# Antibody variants against an ABM domain-containing protein

This site on an ABM domain-containing protein mixes charge with grease. A helix and its adjoining loops present glutamates and lysines alongside valine, leucine and proline, so a binder must cover nonpolar surface without stranding charges away from water. The structures and binding effects described here all come from computation, not measurement.

Target sequence: MLTRVVRMTFQEDKVEEFLENFHANKEKIRNFPGCHHLELWQDENFKNIFMTYSFWDDEAALNQYRDSELFKSVWAVTKPLFAEKPSAFSAKKMVELP

Starting antibody Fv: VH: QVQLVQSGAEVKKPGASVKVSCKASGYIFTEYGIHWVRQAPGQGLEWMGRIIIELDIPKYAPRLQDRVTMTRDTSTSTVYMELSSLRSEDTAVYYCARIPWLPPLGEDVWGQGTTVTVSS VL: DVVMTQSPLSLPVTLGQPASISCKSSQSLVNYGGDTDLNWFQQRPGQSPRRLIYKASNRFSGVPDRFSGSGSGTDFTLKISRVEAEDVGVYYCMQMLKFPPTFGQGTRLEIK

The two are predicted to dock like this:
């Protein structure tokens, strides 16, 4: 199980446009083959910084999503809204507590 | 069905305030913003502001910024627009509207309008 | 503010004939993605406004195909190929790209 985190900084006037696009596509992304979890986080201090937190079967599953028409269409709308280049990383969950 | 239902007509004197409500139903209230647009008699449409419901973040037209306040109550799915220090030129029909940025992400929905009359 | 200028302001038209409404913006309405952010609204007598066209040329669902939008940059046109009695009302162009969002003055379409 692969954990994926993407951190995005939006232009302050474009936050609403990002949120509408996310809400319109969140279920399609969550139900994409190999996706097991999806959350959206807002930075506690900066209202224009958001993170997605998702679980995928493995790197191949994540790459199939990233190569998909779904991702391409979502990203084409999202990318022009950034104030800064986004950052992303993948990780393996080593410990989970109840 | 997606609906926006506004409070009834109001008659006010100059210097007073008015608070118009806009109740949403038929969709997830927090996933869309709400805009306010007014129309003076025989005049065109004027954008007043919008509120990002999910974040409780309003933004107002500069001409009205000092007199307008937009708030929301997620427990009742209701948006409020309050306009203070009323003048005769504030006589208008006031609309709330859901106007998605990326059609066809969702259809536009407009309230029925609330007539506010400011007279001495 | 971006100024939206419509012409004509009054448009009497014969049923079944075409109608054309111009809108000019004081600034380019091309967004970061290369799309043109211009909207057209219709307001029938006694009714709330209704959006007909988004991104200069795309019709909303349920909008008759006799309505079409065109233009780019700063010059835009709404056309009605054959005016019907139900088309009576006021038409507004609107931009939402530059803060604050602004409307044109409106064009009143009436049947001669």
């Amino acid at each position: 199980m692969l954990t994926r985190v993407v951190r995005m900084t939006f232009q302050e006037d474009k936050v609403e446009e990002f949120l509408e696009n996310f809400h319109a596509n969140k279920e399609k992304i969550r139900n994409f083959p190999g996706c097991h979890h999806l959350e959206l986080w807002q930075d506690e201090n900066f209202k224009n910084i958001f993170m997605t937190y998702s679980f995928w079967d493995d790197e191949a599953a994540l790459n199939q999503y990233r190569d998909s028409e779904l991702f391409k269409s979502v990203w084409a709308v999202t990318k022009p809204l950034f104030a800064e280049k986004p950052s992303a990383f993948s990780a393996k969950k080593m410990v989970e507590l109840p | 069905q997606v609906q926006l239902v506004q409070s009834g007509a109001e008659v006010k004197k100059p210097g007073a305030s008015v608070k118009v409500s806009c109740k949403a139903s038929g969709y997830i209230f927090t996933e869309y913003g709400i805009h306010w647009v007014r129309q003076a008699p025989g005049q065109g449409l004027e954008w007043m502001g919008r509120i990002i419901i999910e974040l409780d973040i309003p933004k107002y037209a500069p001409r009205l910024q000092d007199r307008v306040t937009m708030t929301r109550d997620t427990s009742t799915s209701t948006v409020y627009m309050e306009l203070s220090s009323l003048r005769s030129e504030d006589t208008a029909v006031y609309y709330c509207a859901r106007i998605p940025w990326l059609p066809p992400l969702g259809e536009d929905v407009w309230g029925q309008g609330t007539t506010v009359t400011v007279s001495s | 503010d971006v100024v939206m200028t419509q012409s004509p302001l009054s448009l009497p038209v014969t049923l079944g004939q075409p109608a054309s409404i111009s809108c000019k913006s004081s600034q380019s309405l091309v967004n970061y993605g290369g799309d043109t952010d211009l909207n057209w609204f219709q307001q029938r007598p006694g009714q709330s406004p209704r959006r007909l066209i988004y991104k200069a040329s795309n019709r909303f669902s349920g909008v008759p195909d006799r309505f079409s939008g065109s233009g780019s940059g700063t010059d835009f046109t709404l056309k009605i190929s054959r005016v019907e009695a139900e088309d009576v009302g006021v038409y507004y162009c609107m931009q939402m790209l530059k803060f604050p969002p602004t409307f044109g003055q409106g064009t009143r379409l009436e049947i001669k």

Numbering is sequential along each chain, and antibody residues are marked heavy or light. In the starting design, the first running best, heavy Arg50 pairs with target Glu16, heavy Glu31 pairs with target Lys26, and heavy Trp101 lies against target Glu17 and Glu20.

1. Light Tyr32Leu is predicted to be harmful and is dropped. The tyrosine rests against target Pro80, whereas the leucine candidate cannot be placed reliably. Aromatic rings stack well on proline, and leucine may offer nothing to replace that contact.

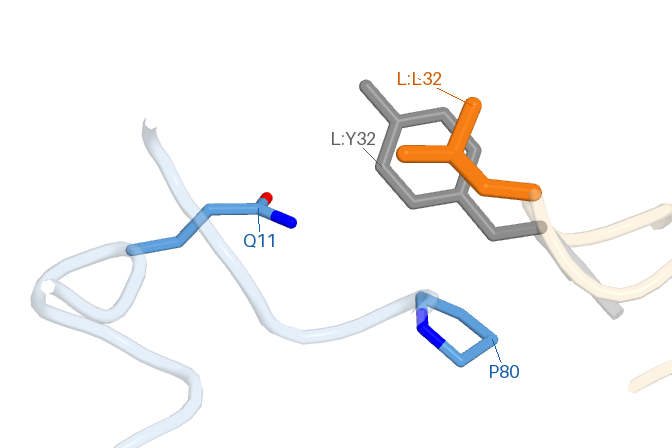
Light Tyr32Leu, with the old side chain gray, the new one orange, and target Gln11 and Pro80 blue. These views use one predicted model apiece and draw its polar contacts as dashes; the text counts only contacts that most of the models share.

2. With heavy Ile57Trp, the modelled interaction gets much stronger, and this becomes the running best. Isoleucine at this CDR-H2 position reaches only target Lys47, while tryptophan also covers Glu12 and Val15. The broad ring probably suits the valine and the hydrocarbon stems of the charged residues. Elsewhere, heavy His35 gains a hydrogen bond to target Glu16 and light Phe99 meets target Asp13, although heavy Leu105 leaves target Glu20.

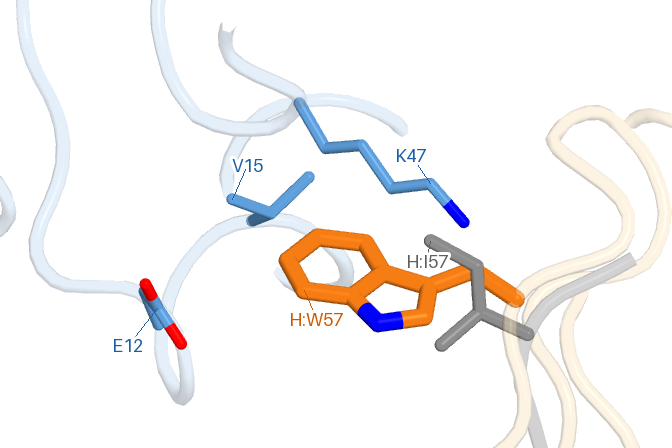
Heavy Ile57Trp beside target Glu12, Val15 and Lys47.

3. Heavy Ile52Arg is computed to be strongly unfavorable and is set aside. The CDR-H2 isoleucine sits against target Val15 and Glu16, and no dependable complex emerges with arginine. Despite the nearby acids, a long, charged side chain probably cannot fit this space.

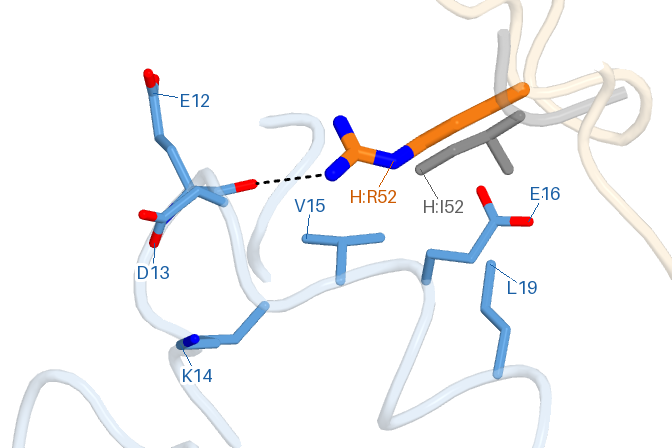
Heavy Ile52Arg with target Glu12 through Glu16, and Leu19.

4. The predicted effect of heavy Leu55Ile is positive, and the swap is kept. This CDR-H2 residue still contacts target Leu19, and adds packing against Gln42 and a backbone hydrogen bond to Lys47. Heavy Glu54 also settles against target His23. Branching nearer the backbone may seat the loop better while preserving its nonpolar character.

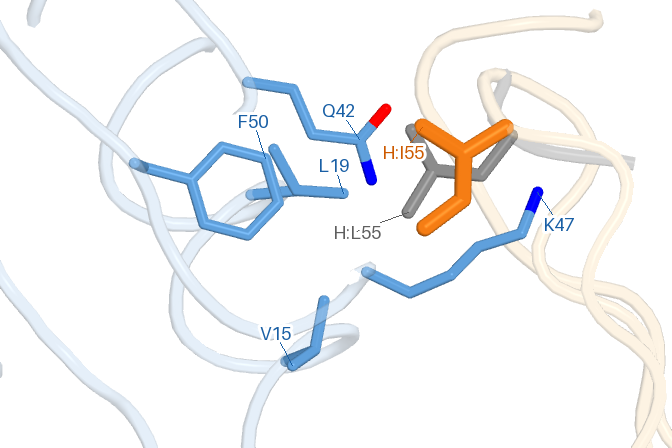
Heavy Leu55Ile among target Val15, Leu19, Gln42, Lys47 and Phe50.

5. Light Leu97Ile is predicted to be harmless but brings no gain, so the running best stands. Both residues in CDR-L3 make a backbone hydrogen bond to target Lys14, a contact that presumably depends little on side-chain shape.

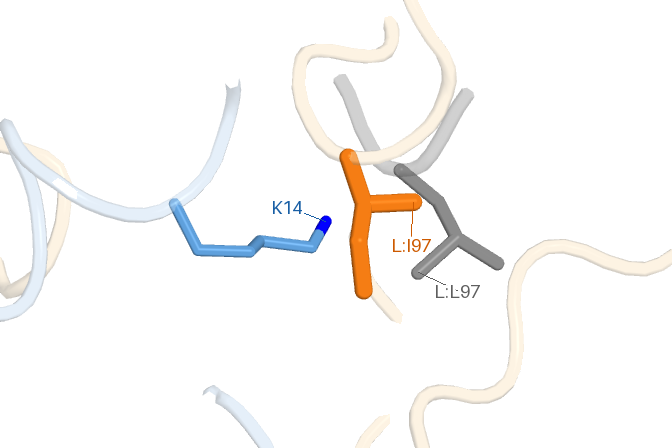
Light Leu97Ile next to target Lys14.

6. Heavy Glu31Arg is computed to be about neutral and is not adopted. This CDR-H1 position stays against target His23, but its salt bridge to Lys26 gives way to neighboring positive charges. New contacts may compensate: heavy Lys59 pairs with target Glu12, and heavy Leu102 makes a backbone hydrogen bond to target Glu20.

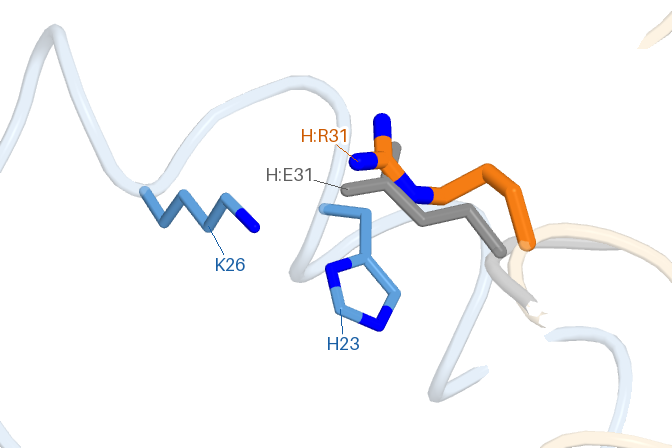
Heavy Glu31Arg with target His23 and Lys26.

7. Heavy Gly33Ala leaves the modelled interaction essentially unchanged, and glycine stays. Glycine in CDR-H1 only grazes target Glu16 and Glu20, while alanine rests on Glu16. There seems to be room for a methyl group, but little reward.

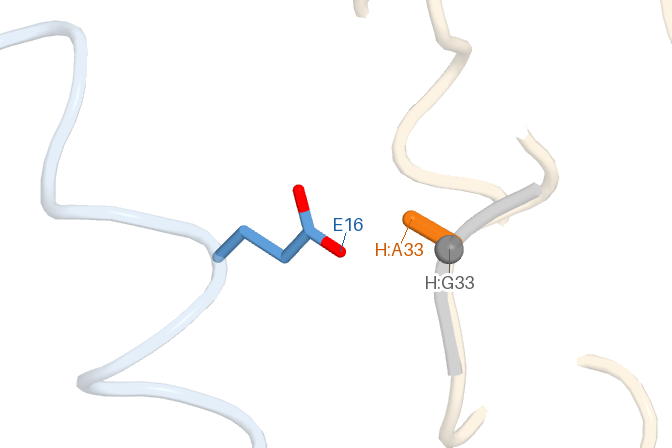
Heavy Gly33Ala beside target Glu16.

8. Heavy Glu31Asp is inferior by the score and is discarded. Contact with target His23 survives, but the shorter acid loses the salt bridge to Lys26. Arginine also gives up that bridge, with no net cost, so the difference may be that aspartate gains nothing elsewhere.

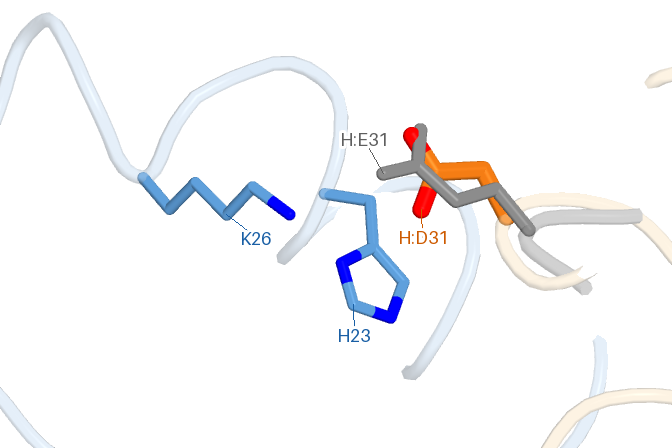
Heavy Glu31Asp near target His23 and Lys26.

9. For heavy Glu31Tyr + heavy Ile55Tyr + heavy Trp101Lys, the predicted effect is strongly negative, and none is kept. The original residues supply the bridge to target Lys26, packing against Leu19 and Gln42, and coverage of Glu16, Glu17 and Glu20. The candidate has no trustworthy placement, and the blame cannot be assigned to any one swap.

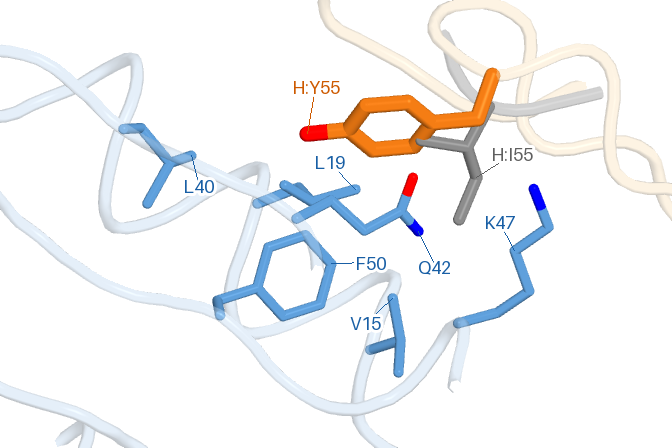
Heavy Ile55Tyr amid target Val15, Leu19, Leu40, Gln42, Lys47 and Phe50.

10. Heavy Pro100Val is predicted to be helpful and joins the running best. Either residue in CDR-H3 merely brushes target Glu20, so direct contact does not explain the gain. Heavy Leu102 acquires a backbone hydrogen bond to that glutamate, suggesting that removing proline's constraint lets the loop adjust.

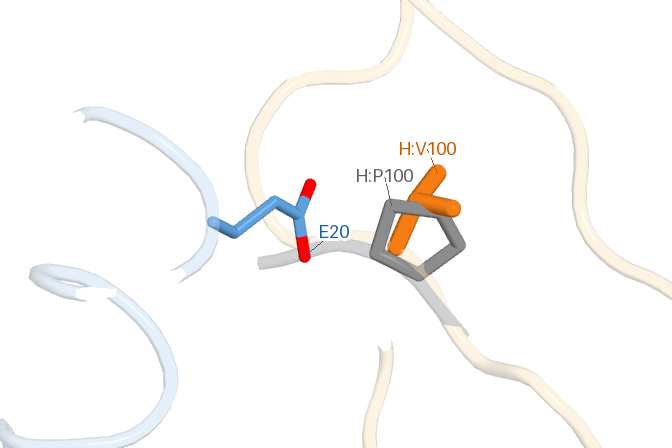
Heavy Pro100Val near target Glu20.

11. With heavy Gly33Trp + heavy Glu54Ser + heavy Trp101Lys, the modelled interaction gets much weaker, and the running best is unchanged. The swaps add bulk near target Glu16, shorten the hydrogen-bond partner of His23, and remove the ring covering Glu16, Glu17 and Glu20. Any of these could matter, and the resulting structure is too uncertain to interpret.

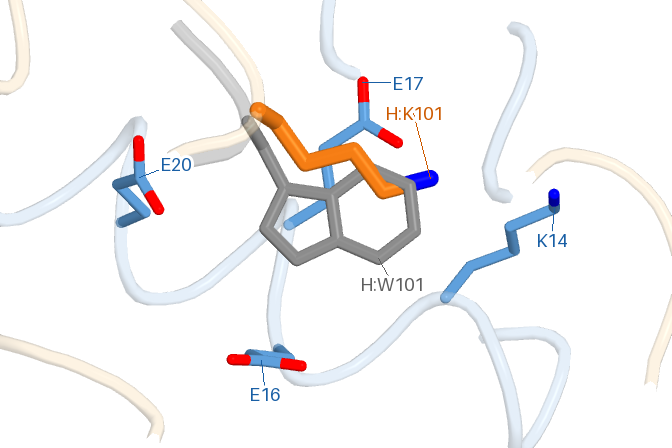
Heavy Trp101Lys overlaid on the earlier design's pose, with target Lys14, Glu16, Glu17 and Glu20.

12. Heavy Gly33Tyr is computed to be highly unfavorable and goes no further. Glycine sits at the edge of target Glu16, and with tyrosine the antibody finds no convincing position. Since alanine is tolerated, crowding by the ring is the likely cause.

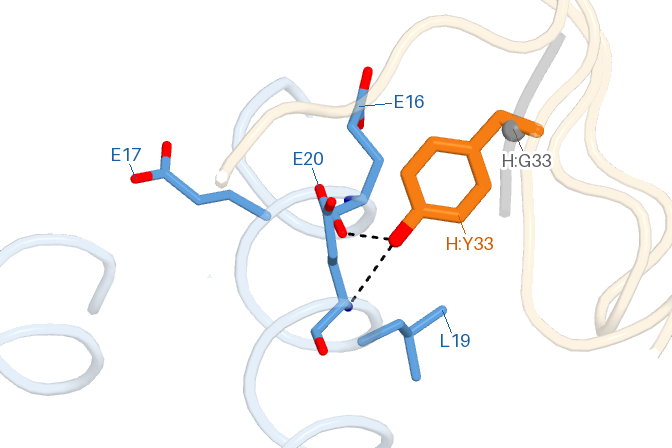
Heavy Gly33Tyr with target Glu16, Glu17, Leu19 and Glu20.

13. Heavy Ile52Gln is far inferior by the score, so isoleucine remains. Glutamine keeps contact with target Glu16 but trades Val15 for Leu19. Heavy His35 loses its hydrogen bond and packing with target Glu16, and heavy Tyr32 leaves target Glu20, though heavy Leu102 gains target Glu17. Together with the arginine result, this suggests that a compact nonpolar residue here keeps its neighbors aligned.

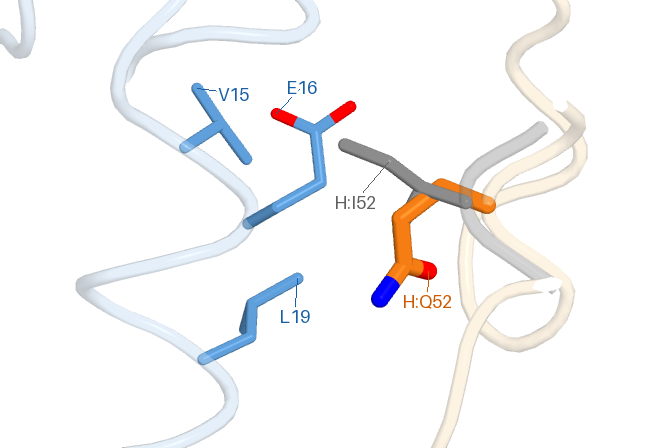
Heavy Ile52Gln beside target Val15, Glu16 and Leu19.

14. Heavy Ile55Thr has a negative predicted effect and is not retained. Threonine preserves the contact with target Gln42 and the backbone bond to Lys47, but touches Phe50 instead of Leu19. Heavy Glu54 loses its packing against target His23. A new salt bridge from heavy Lys59 to target Asp13 apparently cannot make up for the lost packing.

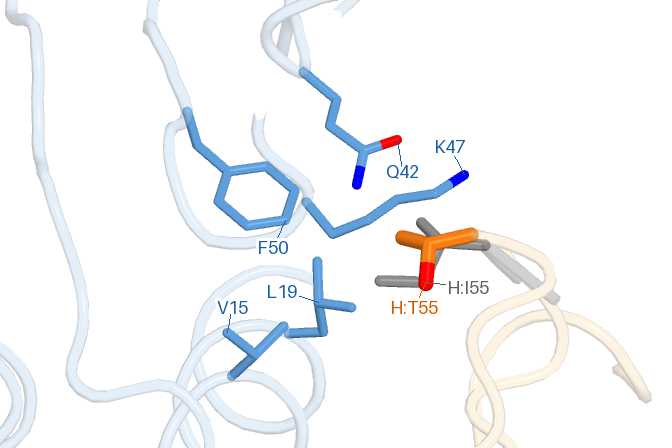
Heavy Ile55Thr among target Val15, Leu19, Gln42, Lys47 and Phe50.

15. Heavy Trp101Met + light Tyr32Asn + light Pro101Tyr is computed to be favorable, and all are carried forward. Methionine loses tryptophan's hydrogen bond to target Glu16, yet still covers Glu16, Glu17 and Glu20 and keeps the backbone bond to Glu20. Asparagine stays against target Pro80 and hydrogen bonds to its backbone, which a leucine side chain cannot do. Light Tyr101 only skims target Asp13. Salt bridges form from heavy Lys59 to target Glu12 and from light Asp37 to target Lys14, while light Leu97 loses its bond to that lysine. Heavy Leu105 replaces heavy Leu102 in packing against target Glu20. No single swap can be credited.

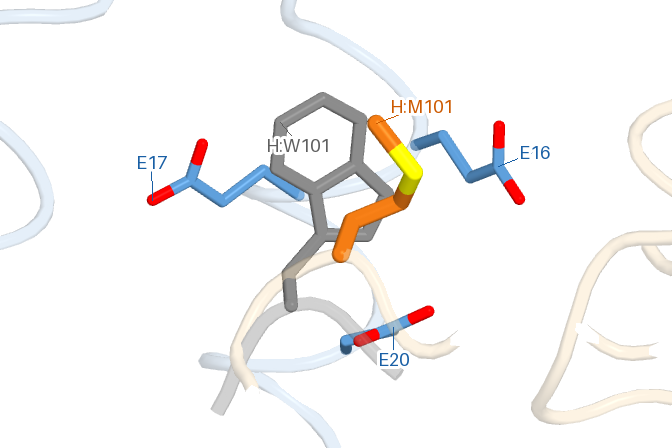
Heavy Trp101Met with target Glu16, Glu17 and Glu20.

16. Heavy Leu102Thr makes little predicted difference and is left out. Threonine exchanges packing against target Asn21 and Val77 for Glu17 and Glu20, keeping the backbone bond to Glu20 and adding a side-chain hydrogen bond. Heavy Leu105 meanwhile loses target Glu20 and Ala24, so gains and losses plausibly cancel.

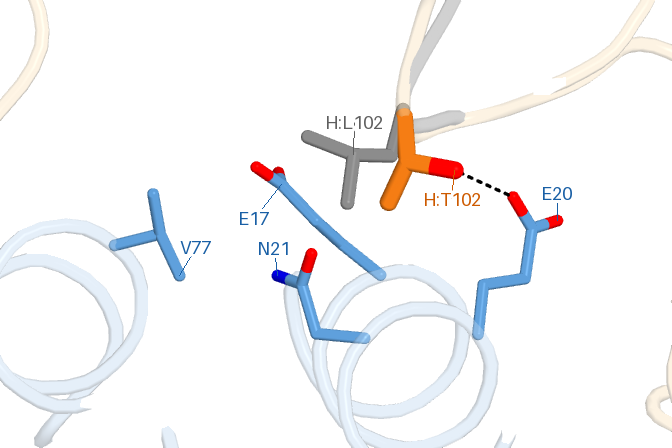
Heavy Leu102Thr near target Glu17, Glu20, Asn21 and Val77.

The overall best is candidate 15, predicted to be far superior to the start. It carries heavy Leu55Ile + Ile57Trp + Pro100Val + Trp101Met and light Tyr32Asn + Pro101Tyr.

Final sequence: VH: QVQLVQSGAEVKKPGASVKVSCKASGYIFTEYGIHWVRQAPGQGLEWMGRIIIEIDWPKYAPRLQDRVTMTRDTSTSTVYMELSSLRSEDTAVYYCARIVMLPPLGEDVWGQGTTVTVSS VL: DVVMTQSPLSLPVTLGQPASISCKSSQSLVNNGGDTDLNWFQQRPGQSPRRLIYKASNRFSGVPDRFSGSGSGTDFTLKISRVEAEDVGVYYCMQMLKFPYTFGQGTRLEIK

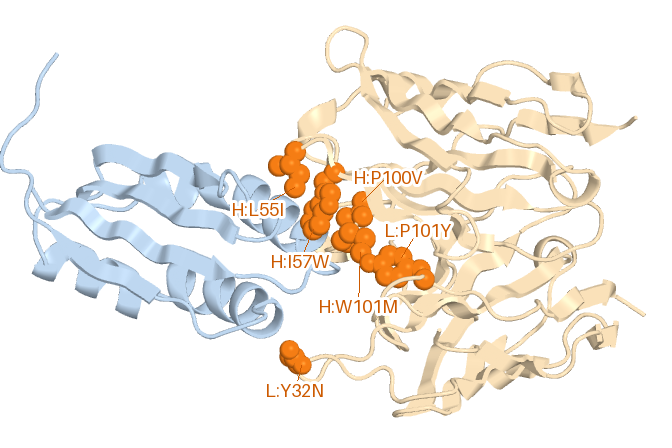
The final complex, with the target pale blue, the antibody pale orange, and side chains that differ from the start as orange spheres.

The predictions favor a nonpolar CDR-H2 surface over target Val15 and Leu19, with isoleucine at heavy 52 and 55 and a broad aromatic ring at heavy 57. Polar partners surround it: heavy His35 and Arg50 for target Glu16, heavy Glu54 for target His23, heavy Lys59 for target Glu12, and light Asp37 for target Lys14. Heavy 31 accepts glutamate or arginine better than aspartate. In CDR-H3, valine is preferred to proline at heavy 100, with backbone bonds from the next residues to target Glu20. Methionine over the target's glutamates at heavy 101 and asparagine against target Pro80 at light 32 are supported only in combination with light Tyr101. The models argue against large rings at heavy 33, polar replacements at heavy 52 or 55, and leucine at light 32. Lysine at heavy 101 is suspect despite the acidic surface, though it is never tested alone.